The target is the Activator of Hsp90 ATPase homologue 1/2-like C-terminal domain-containing protein from Inquilinus.

Target sequence: MTAVSPVRASITVDVPPDRAFETFTGELGRWWPLAYTYAGAELDTAVIEPRAGGLWFERDRAGRETAWGEIRAWEPPSRLVLSFAVGADRQPEPEARASEVEIRFLPGGSGTRIELEHRDFERHGDGAGKLRDGMASPQGWALILADFARYLRG

Starting minibinder: MVYESFDEYFEELLSRLIKEAGSLEELFELFVKDVEKAGFPDAPIGVNEAVKRFIFEHYLKKFFPDYFRRNSQ

Every structure and binding outcome here is a computed prediction, untested by experiment.

## Variant 1: F6L/F40Y

Q: Binder F6, in the first helix, packs against target P33, Y36, L143, I144 and D147, while the binder's loop residue F40 rests on target Q139. What is the predicted consequence of F6L/F40Y?

A: A steep decline, so the starting design remains the current lead. The variant cannot be placed reliably. Leucine may underfill this largely hydrophobic site, though the added hydroxyl at binder position 40 could also matter.

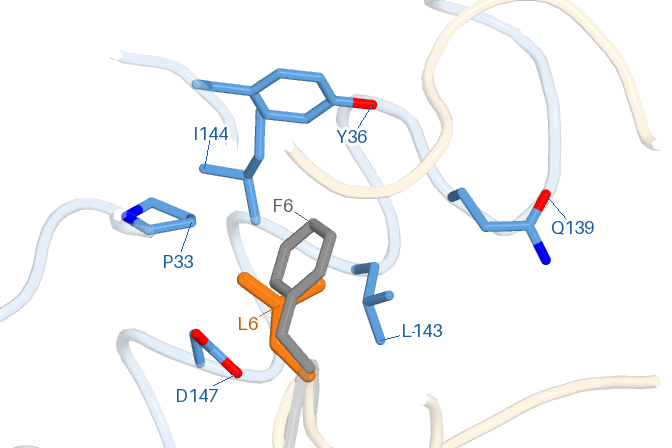
F6L laid onto the earlier pose near target P33, Y36, L143 and I144, with the old side chain gray, the new one orange and target residues blue. The close-ups each come from a single predicted structure, whose polar contacts are dashed; the text counts only contacts that most of the models share.

## Variant 2: A43K/I45F

Q: In the binder's loop, A43 grazes target R90, and I45 grazes target A35, Y36 and T37. Does A43K/I45F weaken the predicted interaction?

A: Yes, it does, and no dependable pose emerges. Lysine may be repelled by the target's arginine, or phenylalanine may crowd the loop.

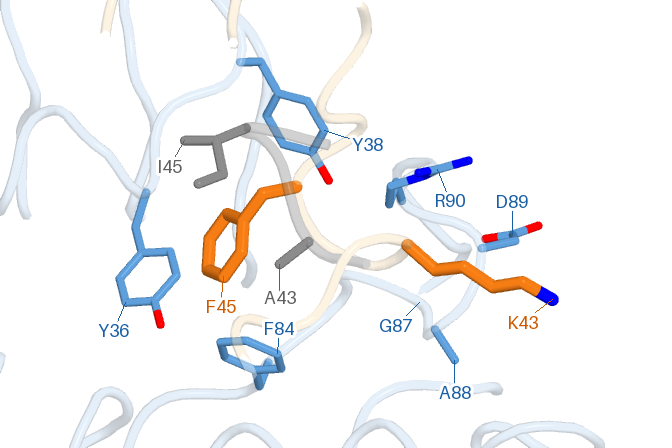
A43K/I45F laid onto the earlier pose near target Y36, Y38, F84 and R90.

## Variant 3: F6M/F40N

Q: Binder F6 sits between target Y36's loop and L143's helix, and binder F40 lies on target Q139. Should we expect F6M/F40N to leave binding intact, or change it?

A: Change it, much for the worse, with an uncertain modelled placement. Both swaps remove an aromatic ring, and flexible methionine and small, polar asparagine may be poor substitutes for those flat packing surfaces.

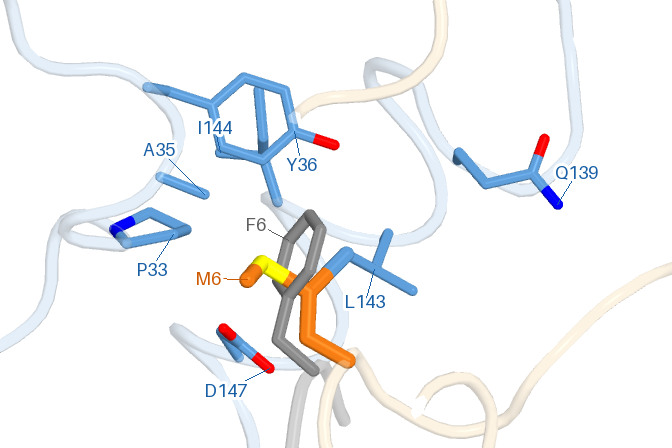
F6M beside target P33, Y36, L143, I144 and D147.

## Variant 4: F6Y/I45L

Q: Binder F6 packs on target L143 and I144, among others, while binder I45 skims target A35 to T37. Is predicted binding lost with F6Y/I45L?

A: Yes, it falls sharply, and the pose is unreliable. Tyrosine keeps the ring, so the site may demand phenylalanine's particular shape and nonpolar tip. I45L could share the blame.

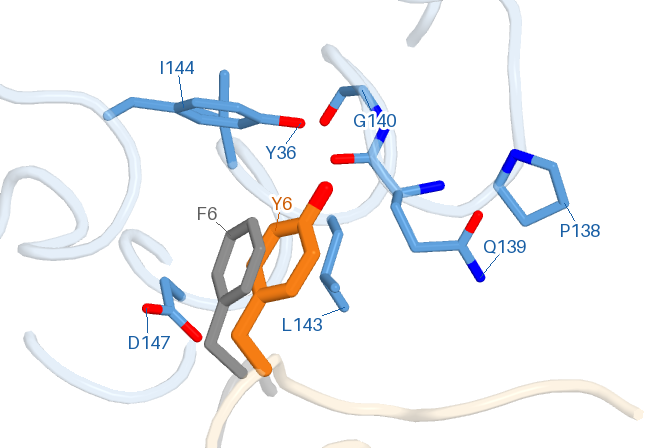
F6Y laid onto the earlier pose near target Y36, Q139, L143 and I144.

## Variant 5: P44V/G46E

Q: Binder P44 lies against target Y36, T37 and Y38, and binder G46 brushes target R90. Is P44V/G46E predicted to bind less or more avidly than the current lead?

A: Far less avidly, with no trustworthy pose. Proline restricts the backbone and may hold the loop against this stretch of target. Any attraction between the new glutamate and target R90 fails to rescue the pair.

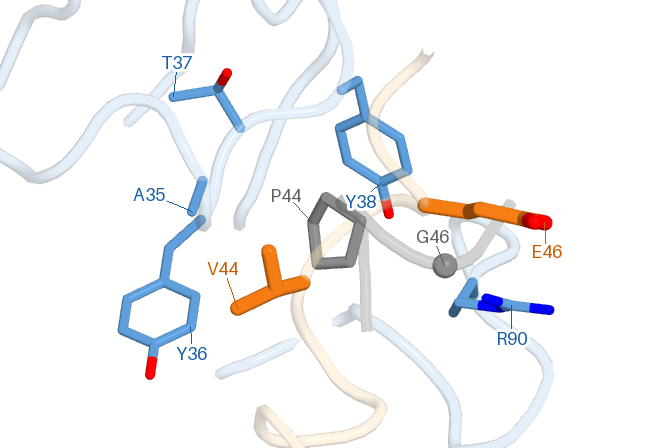
P44V/G46E beside target Y36, T37, Y38 and R90.

## Variant 6: A38R/D42Q

Q: Binder A38, in the second helix, just reaches target Q139, and binder D42 forms salt bridges with target R90 and K130. Is A38R/D42Q enhancing, neutral or detrimental for predicted affinity?

A: Strongly detrimental, leaving the binding mode unresolved. Glutamine gives up the charge, but size may matter too, since both new side chains are longer.

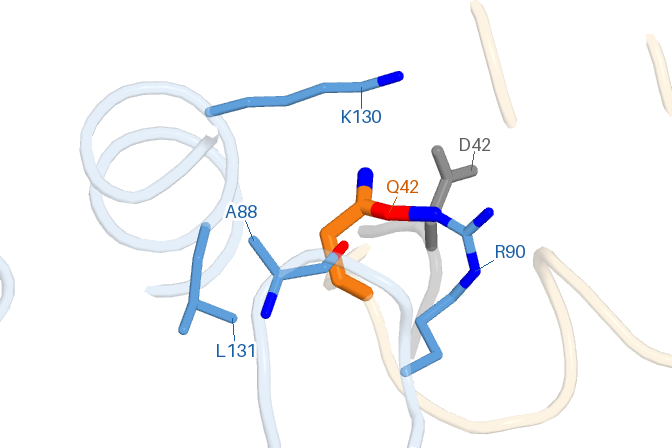
D42Q beside target R90, K130 and L131.

## Variant 7: P41L/F54L

Q: Binder P41 touches target Y36 and G134, while F54, in the binder's third helix, covers target L34, G40 and A41. What does P41L/F54L do to predicted binding?

A: Decline, and a large one. No convincing pose is found. Leucine may be too bulky for the loop, too small to replace the ring, or both.

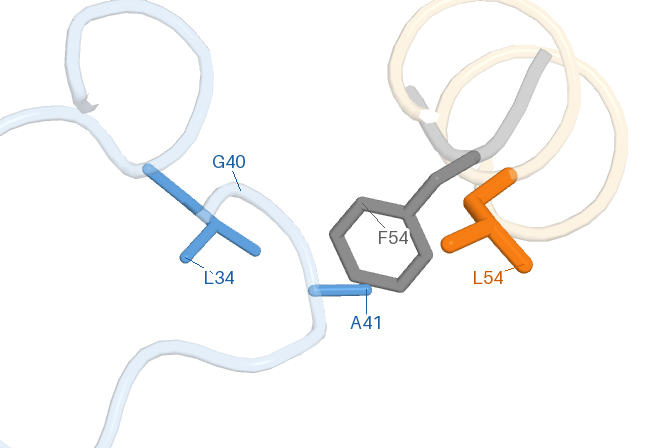
F54L beside target L34, G40 and A41.

## Variant 8: I45V/V47A

Q: Binder I45 lightly touches target A35 to T37, and binder V47 packs against target R90. Does I45V/V47A weaken the modelled interaction?

A: Yes, greatly, and the binder's position becomes doubtful. Both swaps trim nonpolar surface, which might support the loop's shape as well as its contacts.

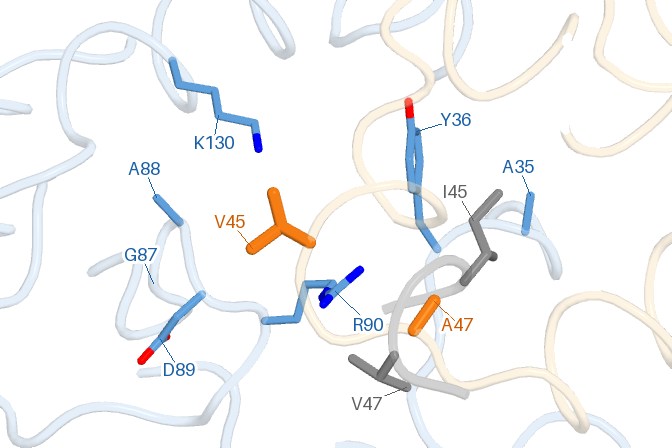
I45V/V47A laid onto the earlier pose near target A35, Y36 and R90.

## Variant 9: E4D/D42A

Q: Near the binder's N-terminus, E4 grazes target L143, A146 and D147. Binder D42 pairs with target R90 and K130. Should we expect E4D/D42A to preserve binding, or change it?

A: Change it, much for the better in the prediction, and this becomes the current lead. Binder D4 forms a salt bridge with target R153, and binder A42 packs on target F84 and M135. Binder F40 gains a backbone hydrogen bond to target R90, and binder V51 meets target Y38, although binder I55 leaves target A35.

The old salt bridges are therefore dispensable in this pairing. Alanine probably lets the loop settle onto a hydrophobic patch that suits neither aspartate nor glutamine, but neither swap is tested alone.

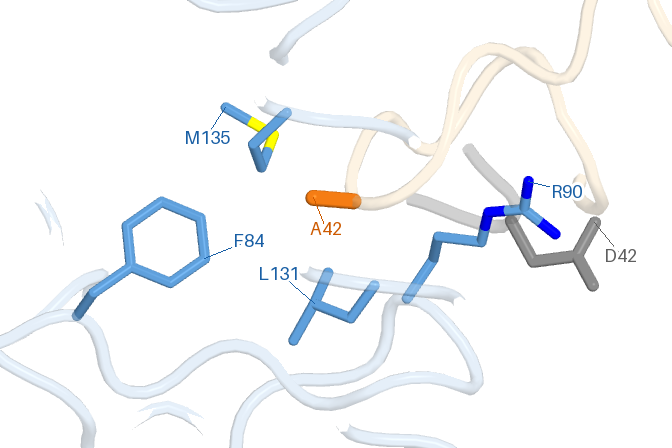
D42A near target F84, R90, L131 and M135, with the old binder laid onto the new pose.

## Variant 10: P41G/I45M

Q: Binder P41 now rests on target G134, and binder I45 on target A35. Is predicted binding lost with P41G/I45M?

A: No, it improves, and both swaps join the current lead. Binder G41 makes a backbone hydrogen bond to target R90, binder M45 keeps the contact with target A35, and binder I55 regains it. Glycine may let the loop turn toward the arginine, though methionine's adaptable chain could also contribute.

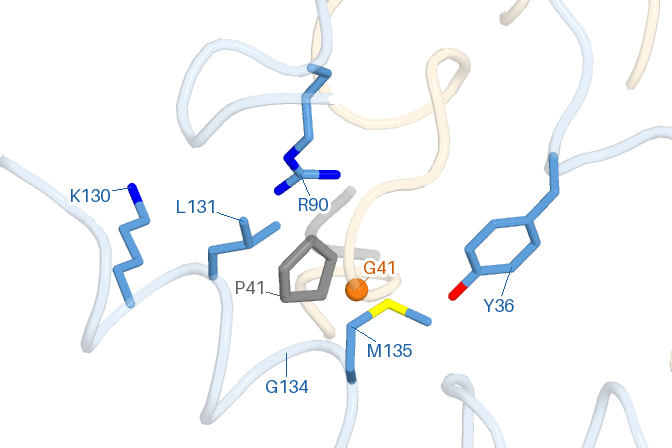
P41G beside target Y36, R90, G134 and M135.

## Variant 11: F6D/A38R/F54L

Q: Binder F6 occupies the site lined by target Y36, L143 and D147, binder A38 skims target Q139, and binder F54 covers target G40 and A41. Should F6D/A38R/F54L bind less or more avidly than the current lead?

A: Far less avidly, by prediction, and without a credible pose. Aspartate would bring charge into a greasy site beside acidic target D147. Both other swaps have also appeared in poor variants, so the cause may be shared.

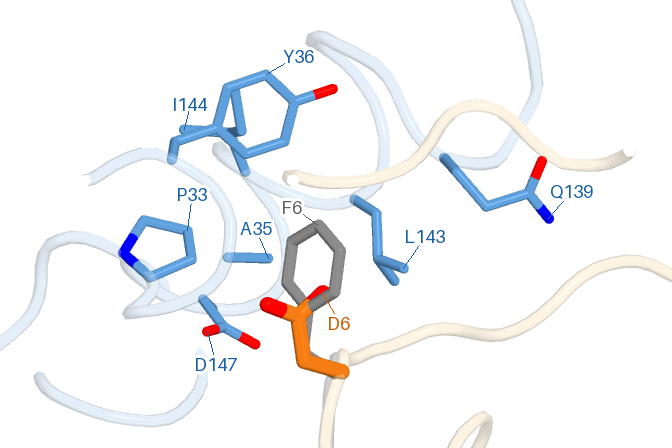
F6D laid onto the earlier pose near target P33, Y36, L143 and D147.

## Variant 12: E8Q/P44M/V51A

Q: Binder E8 brushes target R150, binder P44 lies along target Y36 to Y38, and binder V51 touches target Y38. How would you classify the predicted effect of E8Q/P44M/V51A on affinity?

A: Strongly detrimental. None of the new residues keeps a stable hold on the target. Binder F10 and F40 gain packing on target A35 and Y36, respectively, but binder G41 and A43 lose their backbone hydrogen bonds to target R90. Removing proline may disturb the whole loop.

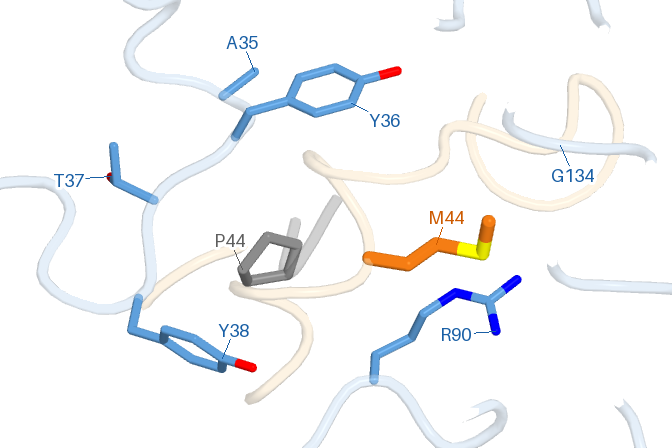
P44M beside target Y36, T37, Y38 and R90.

## Variant 13: F40I/G41N

Q: Binder F40 packs on target Q139 and hydrogen-bonds through its backbone to target Y36, while binder G41's backbone bonds to target R90. What is the predicted consequence of F40I/G41N?

A: A large decline. Binder I40 packs on target Y36 and Q139 without the backbone bond. Binder N41 keeps its bond to target R90, but binder A43 loses its own. Branched isoleucine or the added asparagine side chain may distort the turn.

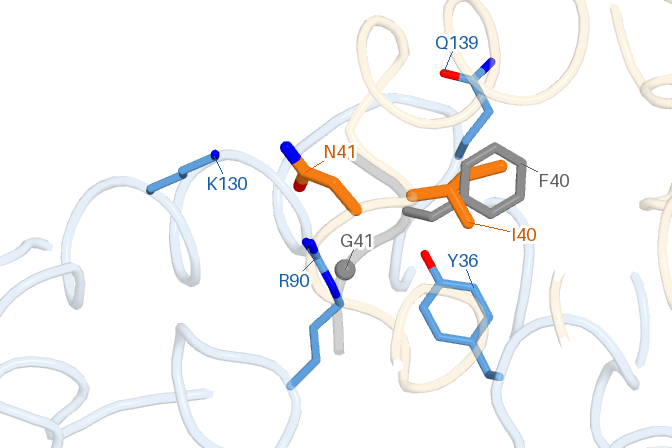
F40I/G41N near target Y36, R90 and Q139, with the old binder laid onto the new pose.

## Variant 14: E8D/A43P/M45F

Q: Binder E8 grazes target R150, binder A43 packs on target Y36 and bonds to target R90, and binder M45 rests on target A35. Does E8D/A43P/M45F weaken the predicted interaction?

A: Yes, it weakens it. Binder D8 gains a salt bridge and binder S5 a hydrogen bond, both to target R150, and binder F10 and F40 add packing. However, binder P43 and F45 make only glancing contact, and binder V51 leaves target Y38. The looser loop seems to outweigh the gains.

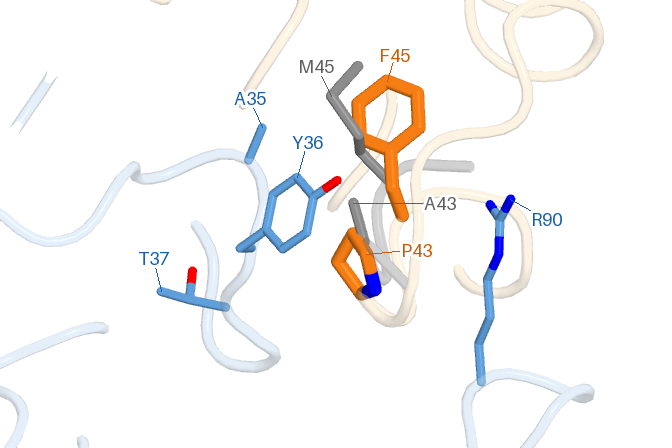
A43P/M45F beside target A35, Y36, T37 and R90.

## Variant 15: Y9P/A38E

Q: Binder Y9, in the first helix, packs on target Q139, which binder A38 only brushes. Should we expect Y9P/A38E to leave binding intact?

A: No, predicted binding becomes much worse and the pose uncertain. Proline removes the ring and may disrupt the helix carrying binder F6. Glutamate's share cannot be separated.

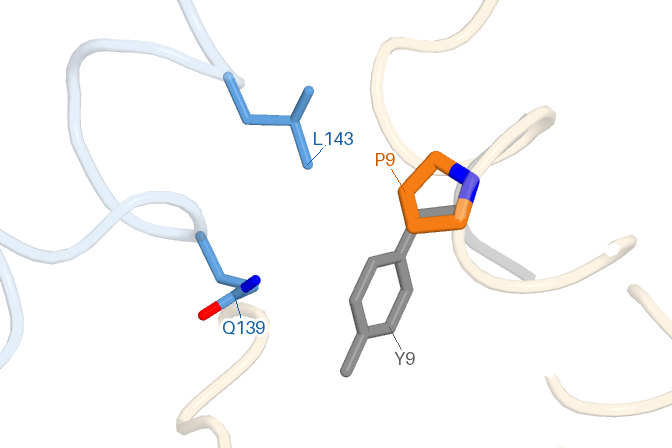
Y9P laid onto the earlier pose near target Q139 and L143.

## Variant 16: P44V/F54L

Q: Binder P44 sits on target Y36 to Y38, and binder F54 on target G40 and A41. Is predicted binding lost with P44V/F54L?

A: Yes, it drops steeply, with no reliable placement. Each swap has fared badly with other partners too, suggesting that proline's rigidity and phenylalanine's broad face both matter.

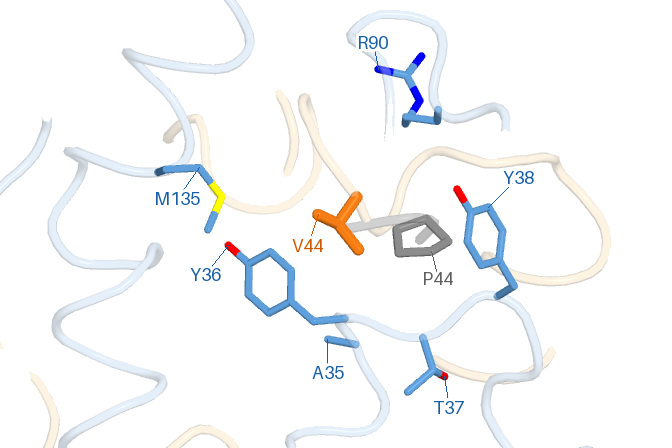
P44V beside target Y36, T37, Y38 and R90.

## Variant 17: S5G/A43S/G46M

Q: Binder S5 skims target L143, D147 and R150. Binder A43 packs on target Y36 and bonds to target R90, which binder G46 grazes. Is S5G/A43S/G46M predicted to bind less or more avidly than the current lead?

A: More avidly, and all three swaps carry forward. Binder S43 stays on target Y36 and hydrogen-bonds to target A35's backbone, while binder M46 packs on target R90. Binder G5 remains peripheral. Binder G39 gains a backbone bond to target S137, though binder V51 leaves target Y38.

Serine probably adds a polar link with little bulk, and methionine can lie along arginine's hydrocarbon stem. The credit belongs to the combination.

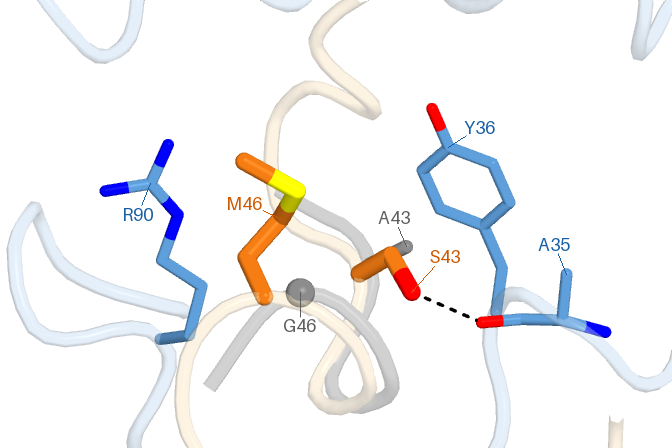
A43S/G46M beside target A35, Y36 and R90.

## Variant 18: G5R/I55L

Q: Binder G5 lightly touches target L143, A146 and D147, and binder I55 packs on target L34 and A35. Is G5R/I55L enhancing, neutral or detrimental for predicted affinity?

A: Detrimental. Binder L55 keeps the same partners, but binder R5 presses against the like-charged target R150. Binder D4 loses its salt bridge to target R153, and binder Y9 leaves target L143. Repulsion plausibly shifts this end of the binder.

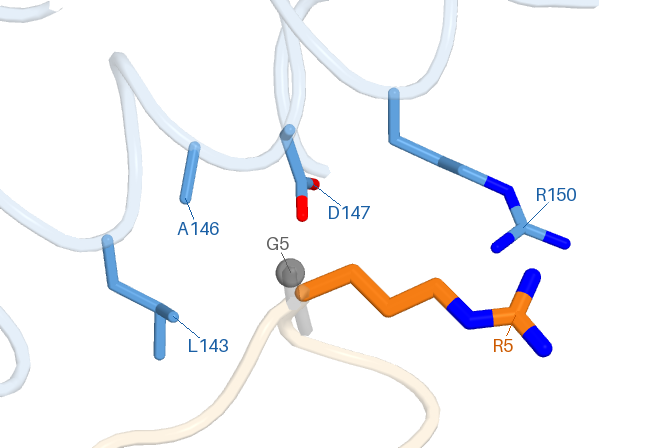
G5R beside target L143, A146, D147 and R150.

## Variant 19: G41P/V47A

Q: Binder G41 hydrogen-bonds through its backbone to target R90, and binder V47 packs on the same arginine. What does G41P/V47A do to predicted binding?

A: Decline. Binder P41 keeps the bond and touches target G134, but binder A47 only skims target R90 and Q91. Backbone bonds from binder G39 to target S137 and binder F40 to target Y36 disappear. Proline may constrain the turn unfavorably while alanine thins the packing.

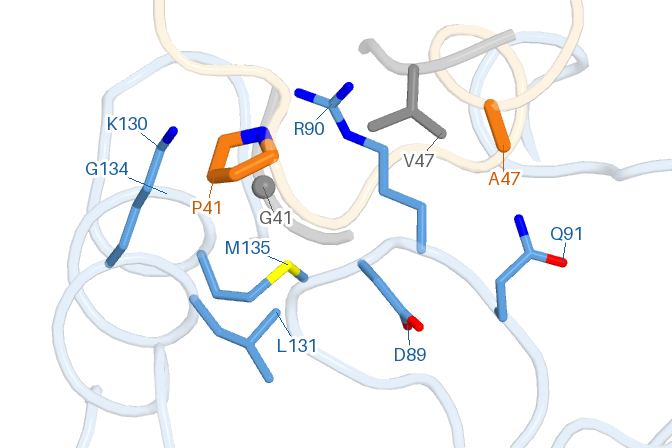
G41P/V47A beside target R90, Q91 and G134.

## What this target wants

The best design is variant 17, which carries E4D/S5G/P41G/D42A/A43S/I45M/G46M. It has a confidently modelled interface and is predicted to bind far better than the start.

Final sequence: MVYDGFDEYFEELLSRLIKEAGSLEELFELFVKDVEKAGFGASPMMVNEAVKRFIFEHYLKKFFPDYFRRNSQ

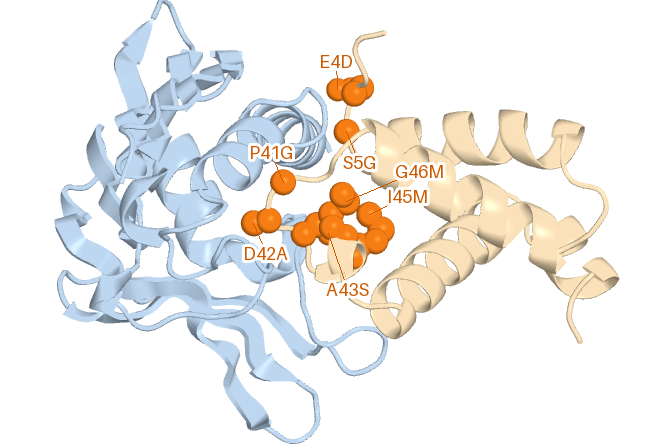
The final complex, with the target pale blue, the binder pale orange and side chains that differ from the start as orange spheres.

Because swaps always come in groups, each preference is an inference. The predictions favor keeping the binder's aromatic contacts: F6 among target P33, Y36, L143 and I144, Y9 and F40 on target Q139, and F54 over target L34, G40 and A41. Binder F10, I55 and H58 complete the packing around target L34 and A35.

In the binder's loop, they favor small residues followed by proline. Binder G41 bonds to target R90, A42 fits against target F84, S43 bonds to target A35's backbone, and P44 lies along target Y36 to Y38. Beyond these, nonpolar chains are preferred, with methionine at binder position 45 and binder M46 and V47 against target R90. Near the N-terminus, acidic binder D4 complements target R150 and R153.

The predictions argue against replacing binder F6 or P44, enlarging binder positions 38 or 41 to 43, putting proline in the first helix, trimming binder V47, or placing positive charge beside the target's arginines. They also suggest that a salt bridge is a poor trade for a closely seated loop.